# Substitutions in a minibinder designed against a DUF1801 domain-containing protein

The target was a DUF1801 domain-containing protein from the Terrabacteria group.

Target sequence: MKERAREAKAEARAKKNREAGESDLLAKIAEMPEHDRMLATRLHEIISENAPDLWPKTWYGQPAYAIEGKSVVCFFQAASKFNTRYATLGFQHDANLDDGNMWPTAFAVTDLTPADEERIAALVRKAVS

Starting binder sequence: QEAPPMSRREIEWVYEQLRRLADNARRRGMSREEALKTILDFLEDVADEVARQAEEARERRRQ

In silico complex, binder last:
Amino acid sequence: MKERAREAKAEARAKKNREAGESDLLAKIAEMPEHDRMLATRLHEIISENAPDLWPKTWYGQPAYAIEGKSVVCFFQAASKFNTRYATLGFQHDANLDDGNMWPTAFAVTDLTPADEERIAALVRKAVS
Amino acid sequence: QEAPPMSRREIEWVYEQLRRLADNARRRGMSREEALKTILDFLEDVADEVARQAEEARERRRQ
Repeated sequence: MKERAREAKAEARAKKNREAGESDLLAKIAEMPEHDRMLATRLHEIISENAPDLWPKTWYGQPAYAIEGKSVVCFFQAASKFNTRYATLGFQHDANLDDGNMWPTAFAVTDLTPADEERIAALVRKAVS
Repeated sequence: QEAPPMSRREIEWVYEQLRRLADNARRRGMSREEALKTILDFLEDVADEVARQAEEARERRRQ
């Protein structure tokens, strides 16, 4: 088989897998109560726009984002799932957020203003840098 | 053949989530039934995730 044909087949498979992961993630978001769903949907848009190399997927029943074949970089926990008064935007060990002696591993999220969204966009871009 | 075992870090993360579930149920005054259901739902997600990771490992070996 020619090299270009193998590359085309691998790329088609990757696209199909990426689309399946997003479909699974969106189905999980759709199951959420209204407020959690609103937050998860908006965060999905922000992460997709600012870190397009992260593939959407489900991870322990949660929306999550990982580079293909690698560990989850960030994830969303609905408030309803944990019976908390806030949702969580979490970052895993491999997120590139190191900043001196302390850096965020999670945020409590109750709402998103435009300023919050810009802060998260920057954080997501840094996490994948 | 077999999926790789859960890493120590992954196991510790799961335990942390369970601890958080139990602590929050206590703080919120949830009934025993409500708290148990939340814990069981999470454990089902863990089982599903392990199965999904095993499937991904099989697919990678075929490529």

All structures and binding outcomes described here were predicted from computer models of the complex, and none was measured.

## 1. L21A+E49Q

L21A+E49Q outperformed the starting binder in silico and became the working design. In the binder's first helix, Ala21 still touched target Phe82, as leucine had. In the second, Gln49 retained the glutamate's contacts with target Trp59 and Tyr60, including a hydrogen bond to the Tyr60 backbone. New contacts joined binder Trp13, Asn24 and Thr38 to target Phe75, Thr84 and Phe82, respectively. A smaller residue at 21 may have let the helices settle closer, and a neutral amide may have suited the aromatic surface, but neither substitution was tested alone.

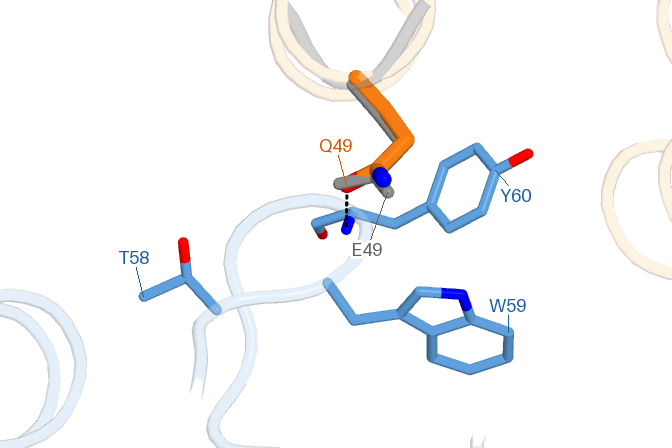
E49Q beside target Thr58, Trp59 and Tyr60, with the old side chain in gray, the new one in orange and target residues in blue. Each close-up shows one of several predicted models, with close polar atoms joined by dashes; the text counts only contacts that most of the models share.

## 2. R9Q+R28H

R9Q+R28H was less likely to bind, by the model, and was dropped. Both substitutions lay in the first helix. Gln9 stayed against target His93 and added a hydrogen bond to it. His28 kept the arginine's hydrogen bond to the backbone of target Asn83 and also rested against that residue, while binder Met30 lost touch with it. The added contacts thus brought no net benefit.

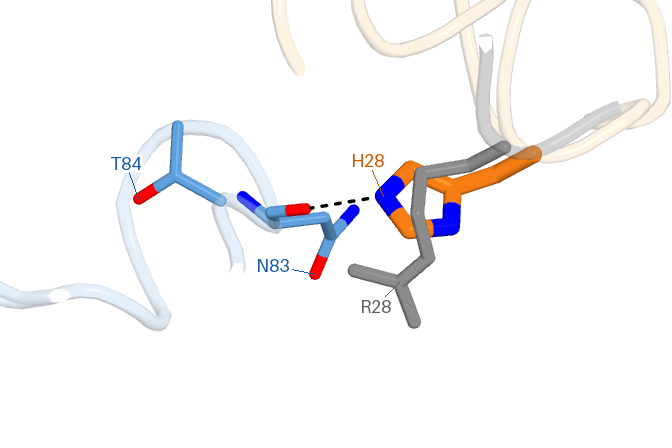
R28H with target Asn83 and Thr84.

## 3. A21T+Q49H

A21T+Q49H produced a large predicted loss and was not kept. Thr21 only grazed target Phe82, and binder Arg20 lost its contact with the same ring. His49 remained against target Tyr60 but gave up both the backbone hydrogen bond and the contact with target Trp59. A branched threonine may have fitted poorly in alanine's place, and a rigid imidazole may have been unable to follow glutamine's path. Their separate contributions were unresolved.

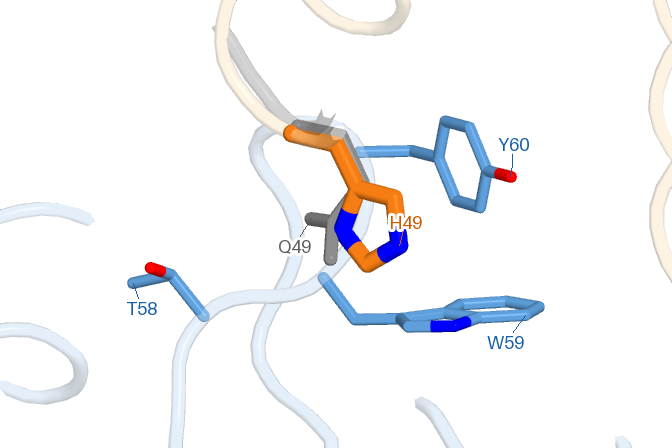
Q49H with target Thr58, Trp59 and Tyr60.

## 4. R20Y

R20Y left predicted binding essentially unchanged, so the working design retained arginine. From the first helix, Arg20 had hydrogen-bonded to target Gln77 and Thr88 and touched target Phe82. Tyr20 kept the Phe82 contact, reached target Thr84 and formed a hydrogen bond to target Tyr86 instead. The ring and its hydroxyl appeared to exchange one set of interactions for another of similar value.

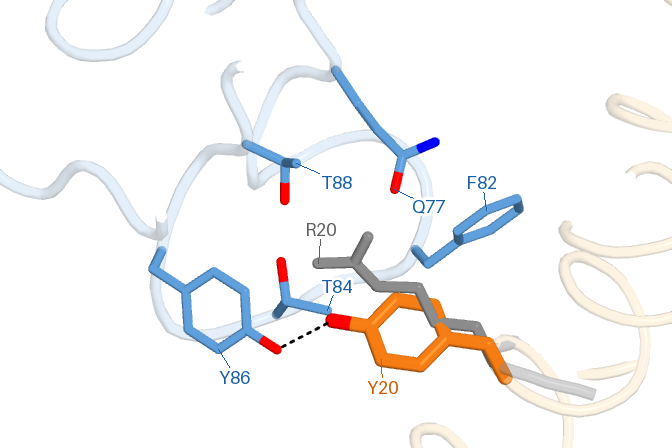
R20Y among target Gln77, Phe82, Thr84, Tyr86 and Thr88.

## 5. R9Q

R9Q alone was neutral in silico and was not adopted. Glutamine lay against target His93 much as arginine had, suggesting that this contact did not need a positive charge. The result also pointed to R28H as the source of the loss in variant 2, either by itself or in combination. Histidine may have been too short to stand in for arginine beside target Asn83.

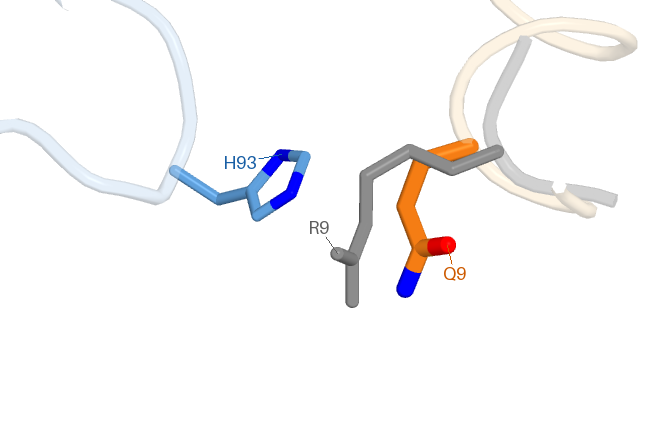
R9Q next to target His93.

## 6. A21T+F42W

A21T+F42W was computed to be unfavorable and was set aside. In the second helix, Trp42 preserved the phenylalanine's contacts with target Lys81 and Phe82 and extended to target Tyr60. Thr21 again scarcely reached Phe82. Binder Arg20 lost its contact with Phe82 and its hydrogen bond to target Thr88, and binder Asn24 lost its hydrogen bond to the target Asn83 backbone. The recurrence of A21T in a second predicted loss cast suspicion on threonine, although the bulkier indole could also have been responsible.

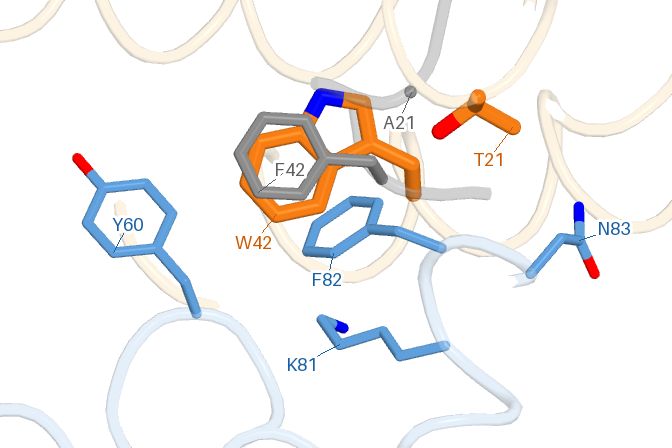
F42W+A21T with target Tyr60, Lys81, Phe82 and Asn83.

## 7. F42I

With F42I, the design was expected to be a weaker binder, and Phe42 was retained. Isoleucine still met target Lys81 and Phe82. Binder Met6 gained contact with target Tyr60, and binder Asn24 and Arg28 with target Asn83. However, Asn24 lost its hydrogen bond to the Asn83 backbone and its contact with target Thr84, while binder Arg20 lost its bond to target Thr88. Replacing a flat ring with a smaller, branched group may have shifted how the first helix sat on the target.

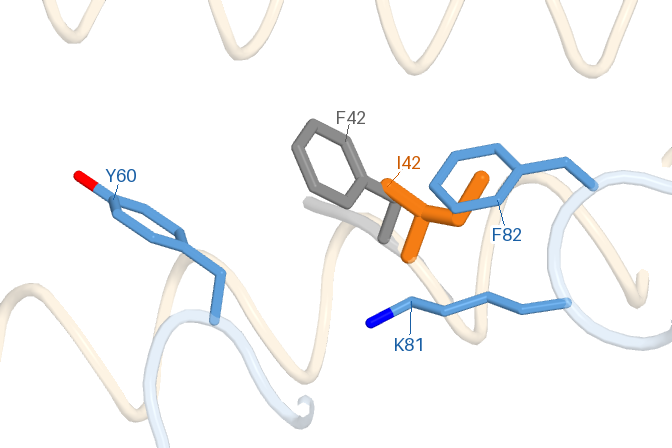
F42I with target Tyr60, Lys81 and Phe82.

## 8. T38I

T38I gave a predicted gain and was carried into the working design. Both threonine and isoleucine at this second-helix position touched target Phe82. Isoleucine preserved the branching but replaced the hydroxyl with a larger hydrocarbon group, which probably made a better neighbor for the aromatic ring. Elsewhere, binder Glu34 formed a hydrogen bond to target Asn83, and binder Arg20 lost contact with Phe82.

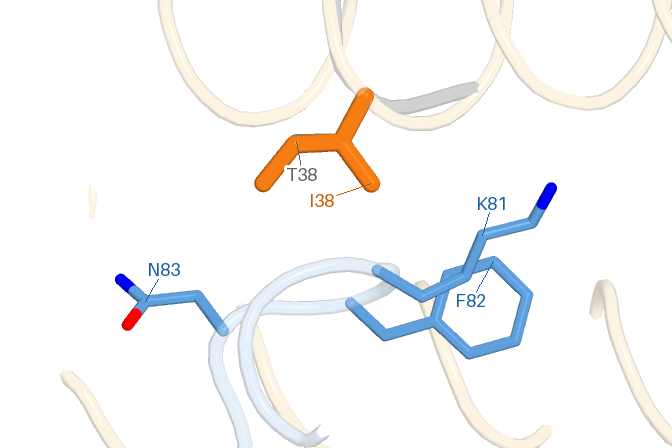
T38I with target Lys81, Phe82 and Asn83.

## 9. F42S

F42S was far less likely to bind, by the model, and was discarded. Phe42 had lain against target Lys81 and Phe82, whereas the serine variant could not be placed reliably on the target, so its contacts could not be assessed. Together with the milder loss for isoleucine, this suggested that the site needed a substantial nonpolar surface, possibly also to support the binder's own fold.

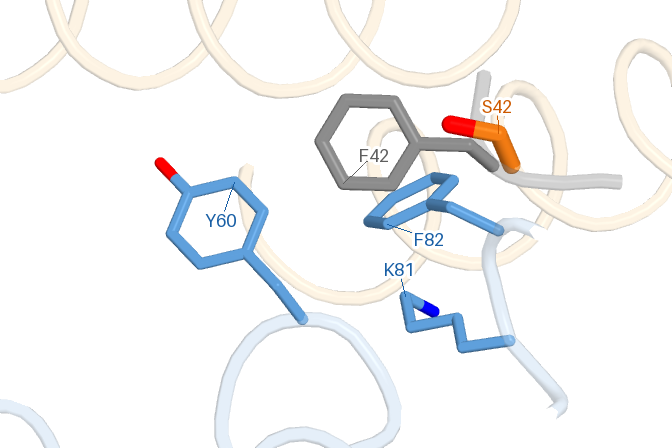
F42S with target Tyr60, Lys81 and Phe82.

## 10. R9E

R9E made no appreciable difference to predicted binding and was not kept. Glutamate maintained the arginine's contact with target His93, although the hydrogen bond between binder Glu34 and target Asn83 disappeared. Positive, neutral and negative side chains had now performed alike at position 9, implying that charge mattered little there.

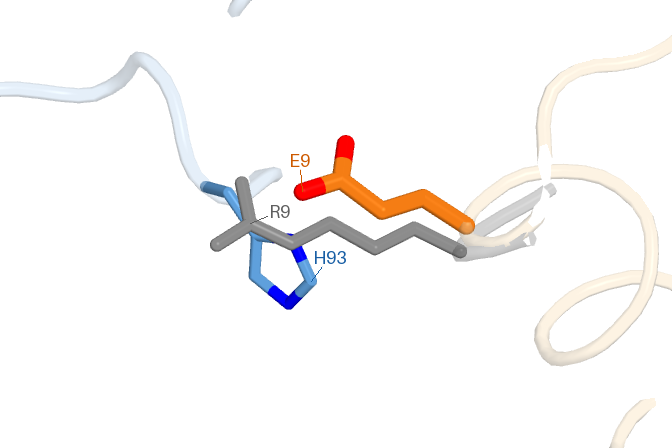
R9E next to target His93.

## 11. W13Y

W13Y underperformed the working design in silico and was not adopted. Trp13, in the first helix, had spanned target Trp59, Tyr60 and Phe75. Tyrosine kept the Trp59 and Tyr60 contacts and hydrogen-bonded to target Gln62, but no longer reached Phe75. Hydrogen bonds from binder Glu10 to Tyr60 and from binder Arg52 to the target Thr58 backbone were also lost. The new polar contact apparently could not compensate for the indole's broader coverage of this aromatic patch.

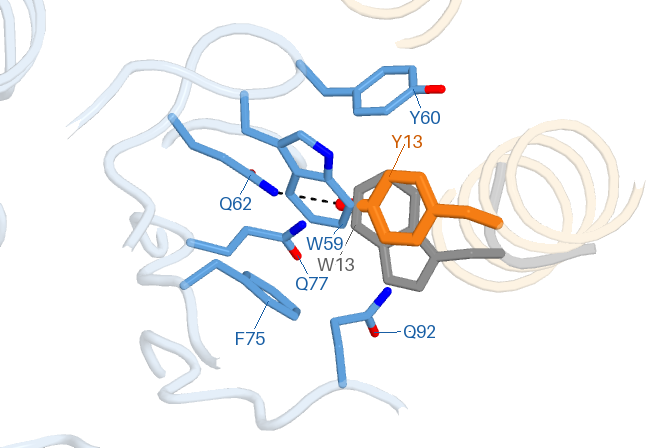
W13Y among target Trp59, Tyr60, Gln62, Phe75, Gln77 and Gln92.

## 12. N24L

N24L was computed to be strongly unfavorable, and the working design kept asparagine. From the first helix, Asn24 had hydrogen-bonded to the backbone of target Phe82 and Asn83 while touching target Thr84. Leucine, similar in size but lacking the amide, retained only the Thr84 contact. Binder Arg20 gained a hydrogen bond to target Tyr86, and binder Glu34 lost its bond to Asn83. The likely cost was leaving polar backbone groups unpaired next to a hydrocarbon side chain.

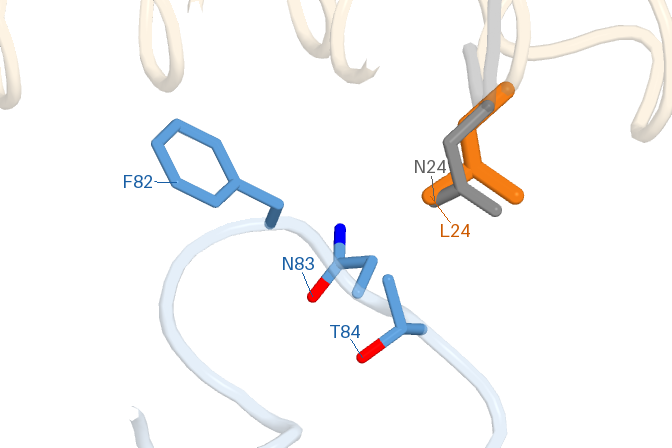
N24L with target Phe82, Asn83 and Thr84.

## 13. R20Y

R20Y, now tested with Ile38 present, was again neutral by the model and was not carried forward. The arginine's hydrogen bonds to target Gln77 and Thr88 gave way to contacts with target Phe82 and Thr84 and a hydrogen bond to target Tyr86. The repeated result supported the inference that this position could engage the target in either way.

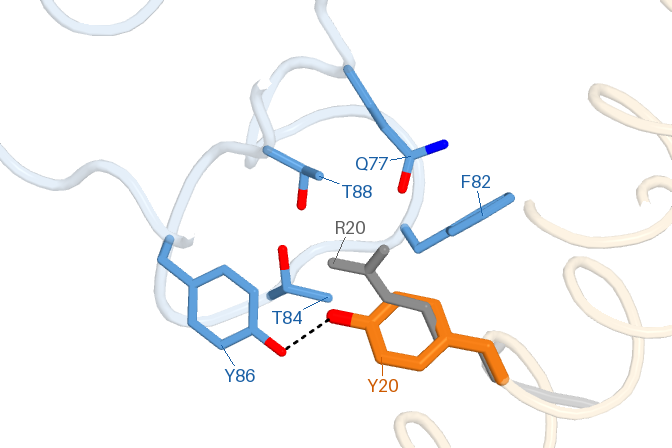
R20Y in the Ile38 background, with target Gln77, Phe82, Thr84, Tyr86 and Thr88.

## 14. R20Q+V46M

R20Q+V46M was expected to be a much weaker binder and was dropped. Gln20 lost the hydrogen bonds to target Gln77 and Thr88 and, unlike tyrosine, found no lasting replacement. In the second helix, Met46 touched target Tyr60, as valine had. Binder Glu10 gained a nonpolar contact with Tyr60, and binder Arg52 traded its hydrogen bond to the target Thr58 backbone for a salt bridge with target Asp24. Insufficient reach at 20, crowding at 46, or both could have explained the result.

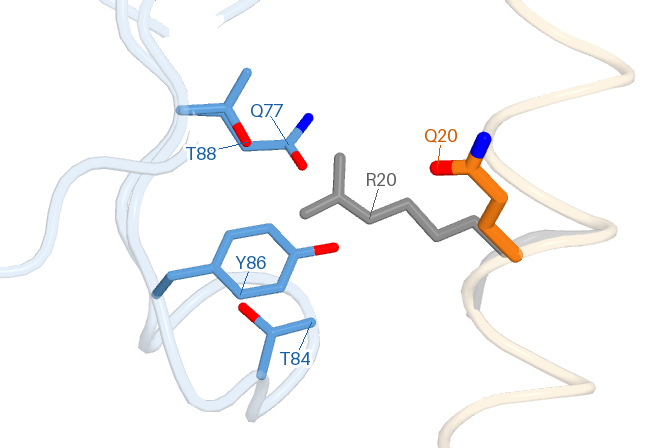
R20Q with target Gln77, Thr84, Tyr86 and Thr88.

## 15. E34D

E34D yielded neither a predicted gain nor a loss, and glutamate was retained. Shortening this second-helix side chain removed its hydrogen bond to target Asn83 and left it without a persistent partner on the target. That bond therefore seemed dispensable, consistent with variant 10 and with the view that T38I had acted mainly through nonpolar contact.

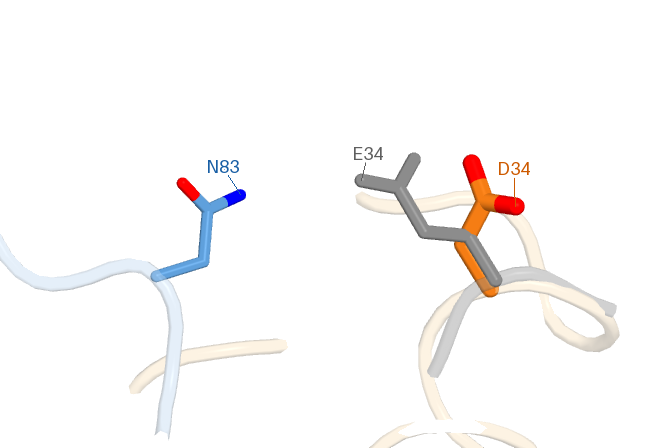
E34D near target Asn83.

## 16. Q17T

Q17T was computed to be favorable and joined L21A, E49Q and T38I in the working design. In the first helix, Gln17 had hydrogen-bonded to target Gln77 and touched target Phe82. Threonine kept only the Phe82 contact, while binder Trp13, a helical turn away, gained contact with target Gln62. The shorter side chain may have allowed a closer fit that outweighed the lost hydrogen bond, although the contacts alone did not establish this.

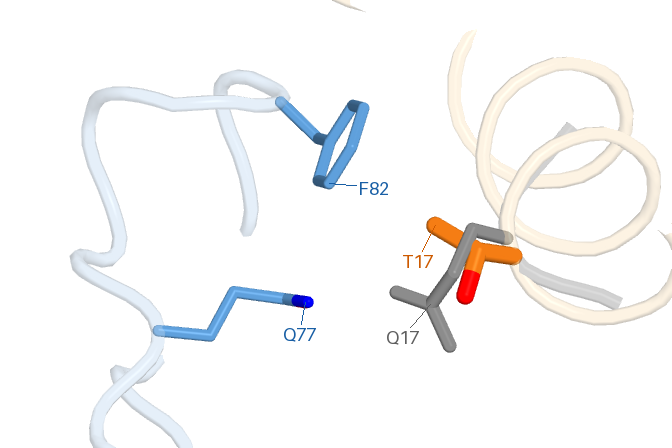
Q17T with target Gln77 and Phe82.

## 17. I38V+D45V

I38V+D45V underperformed by a wide margin in silico and was discarded. No dependable model of the complex emerged. Both substitutions lay in the second helix, where Ile38 had touched target Phe82, and Asp45 had rested against target Tyr60 and Gly61 while forming a salt bridge with target Lys81. Valine offered less nonpolar surface at 38 and no charge at 45. Loss of the salt bridge was a plausible cause, but it was not tested separately.

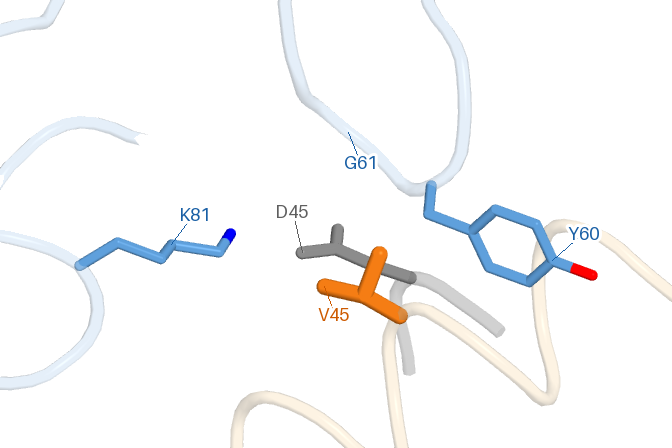
D45V with target Tyr60, Gly61 and Lys81.

## 18. E12A

E12A had no clear effect on predicted binding and was not adopted. Neither glutamate nor alanine at this first-helix position made sustained contact with the target. Alanine is well accommodated in helices, and removing a charge away from the interface appeared to matter little.

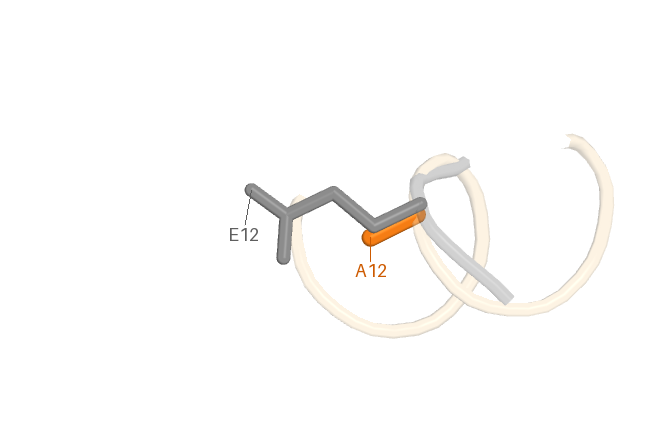
E12A, with no target residue close enough to be drawn.

## 19. W13V

W13V led to a large predicted loss, so tryptophan was kept. Trp13 had contacted target Trp59, Tyr60, Gln62 and Phe75, and with valine the binding arrangement became too uncertain to interpret. The decline from tryptophan through tyrosine to valine suggested that the site needed a broad aromatic face, which a small hydrophobic group could not supply.

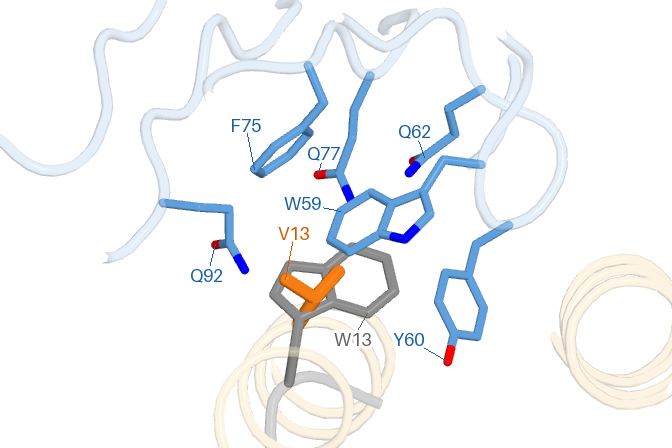
W13V among target Trp59, Tyr60, Gln62, Phe75, Gln77 and Gln92.

## Final design and the preferences of the target

The best design was variant 16, which carried Q17T+L21A+T38I+E49Q. It was expected to be a much stronger binder than the starting sequence, and its interface was modeled with confidence.

Final binder sequence: QEAPPMSRREIEWVYETLRRAADNARRRGMSREEALKIILDFLEDVADQVARQAEEARERRRQ

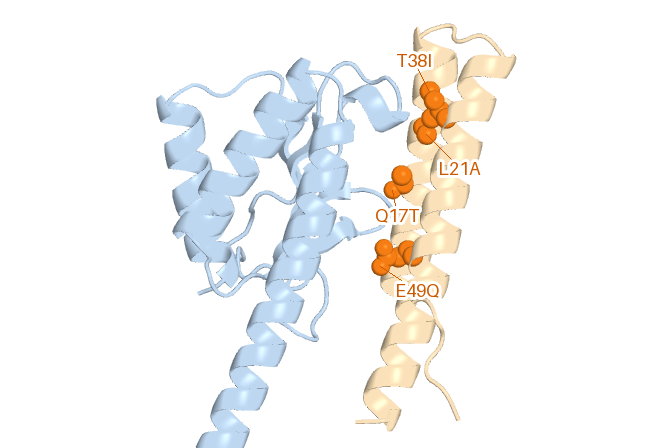
The final complex, with the target in pale blue, the binder in pale orange and side chains that differ from the start as orange spheres.

The predictions favored a binder that covered two aromatic regions of the target. At the region formed by target Trp59, Tyr60 and Phe75, they favored a large indole at binder position 13. Binder Met6, Glu10, Val14, Val46 and Gln49 surrounded Tyr60, with Gln49 hydrogen-bonded to its backbone. Around target Phe82, they favored an aromatic ring at binder position 42, a branched hydrophobic residue at 38 and compact side chains at 17 and 21, although Ala21 and Gln49 had been introduced only as a pair.

Among polar contacts, the clearest predicted preference was for an amide at binder position 24, paired with the backbone of target Phe82 and Asn83. Binder Arg28 beside target Asn83 also appeared worth preserving, as did the salt bridge from binder Asp45 to target Lys81, though the evidence for both came from combined substitutions. Binder position 20 accepted arginine or tyrosine, each long enough to reach a hydrogen-bonding partner, and positions 9, 12 and 34 tolerated the changes tried.

The predictions argued against shrinking the aromatic residues at binder positions 13 and 42, placing a nonpolar residue at 24, or judging a substitution by added hydrogen bonds alone. Overall, they favored close nonpolar contact with the target's aromatic rings, combined with polar side chains positioned to satisfy its exposed loop backbone.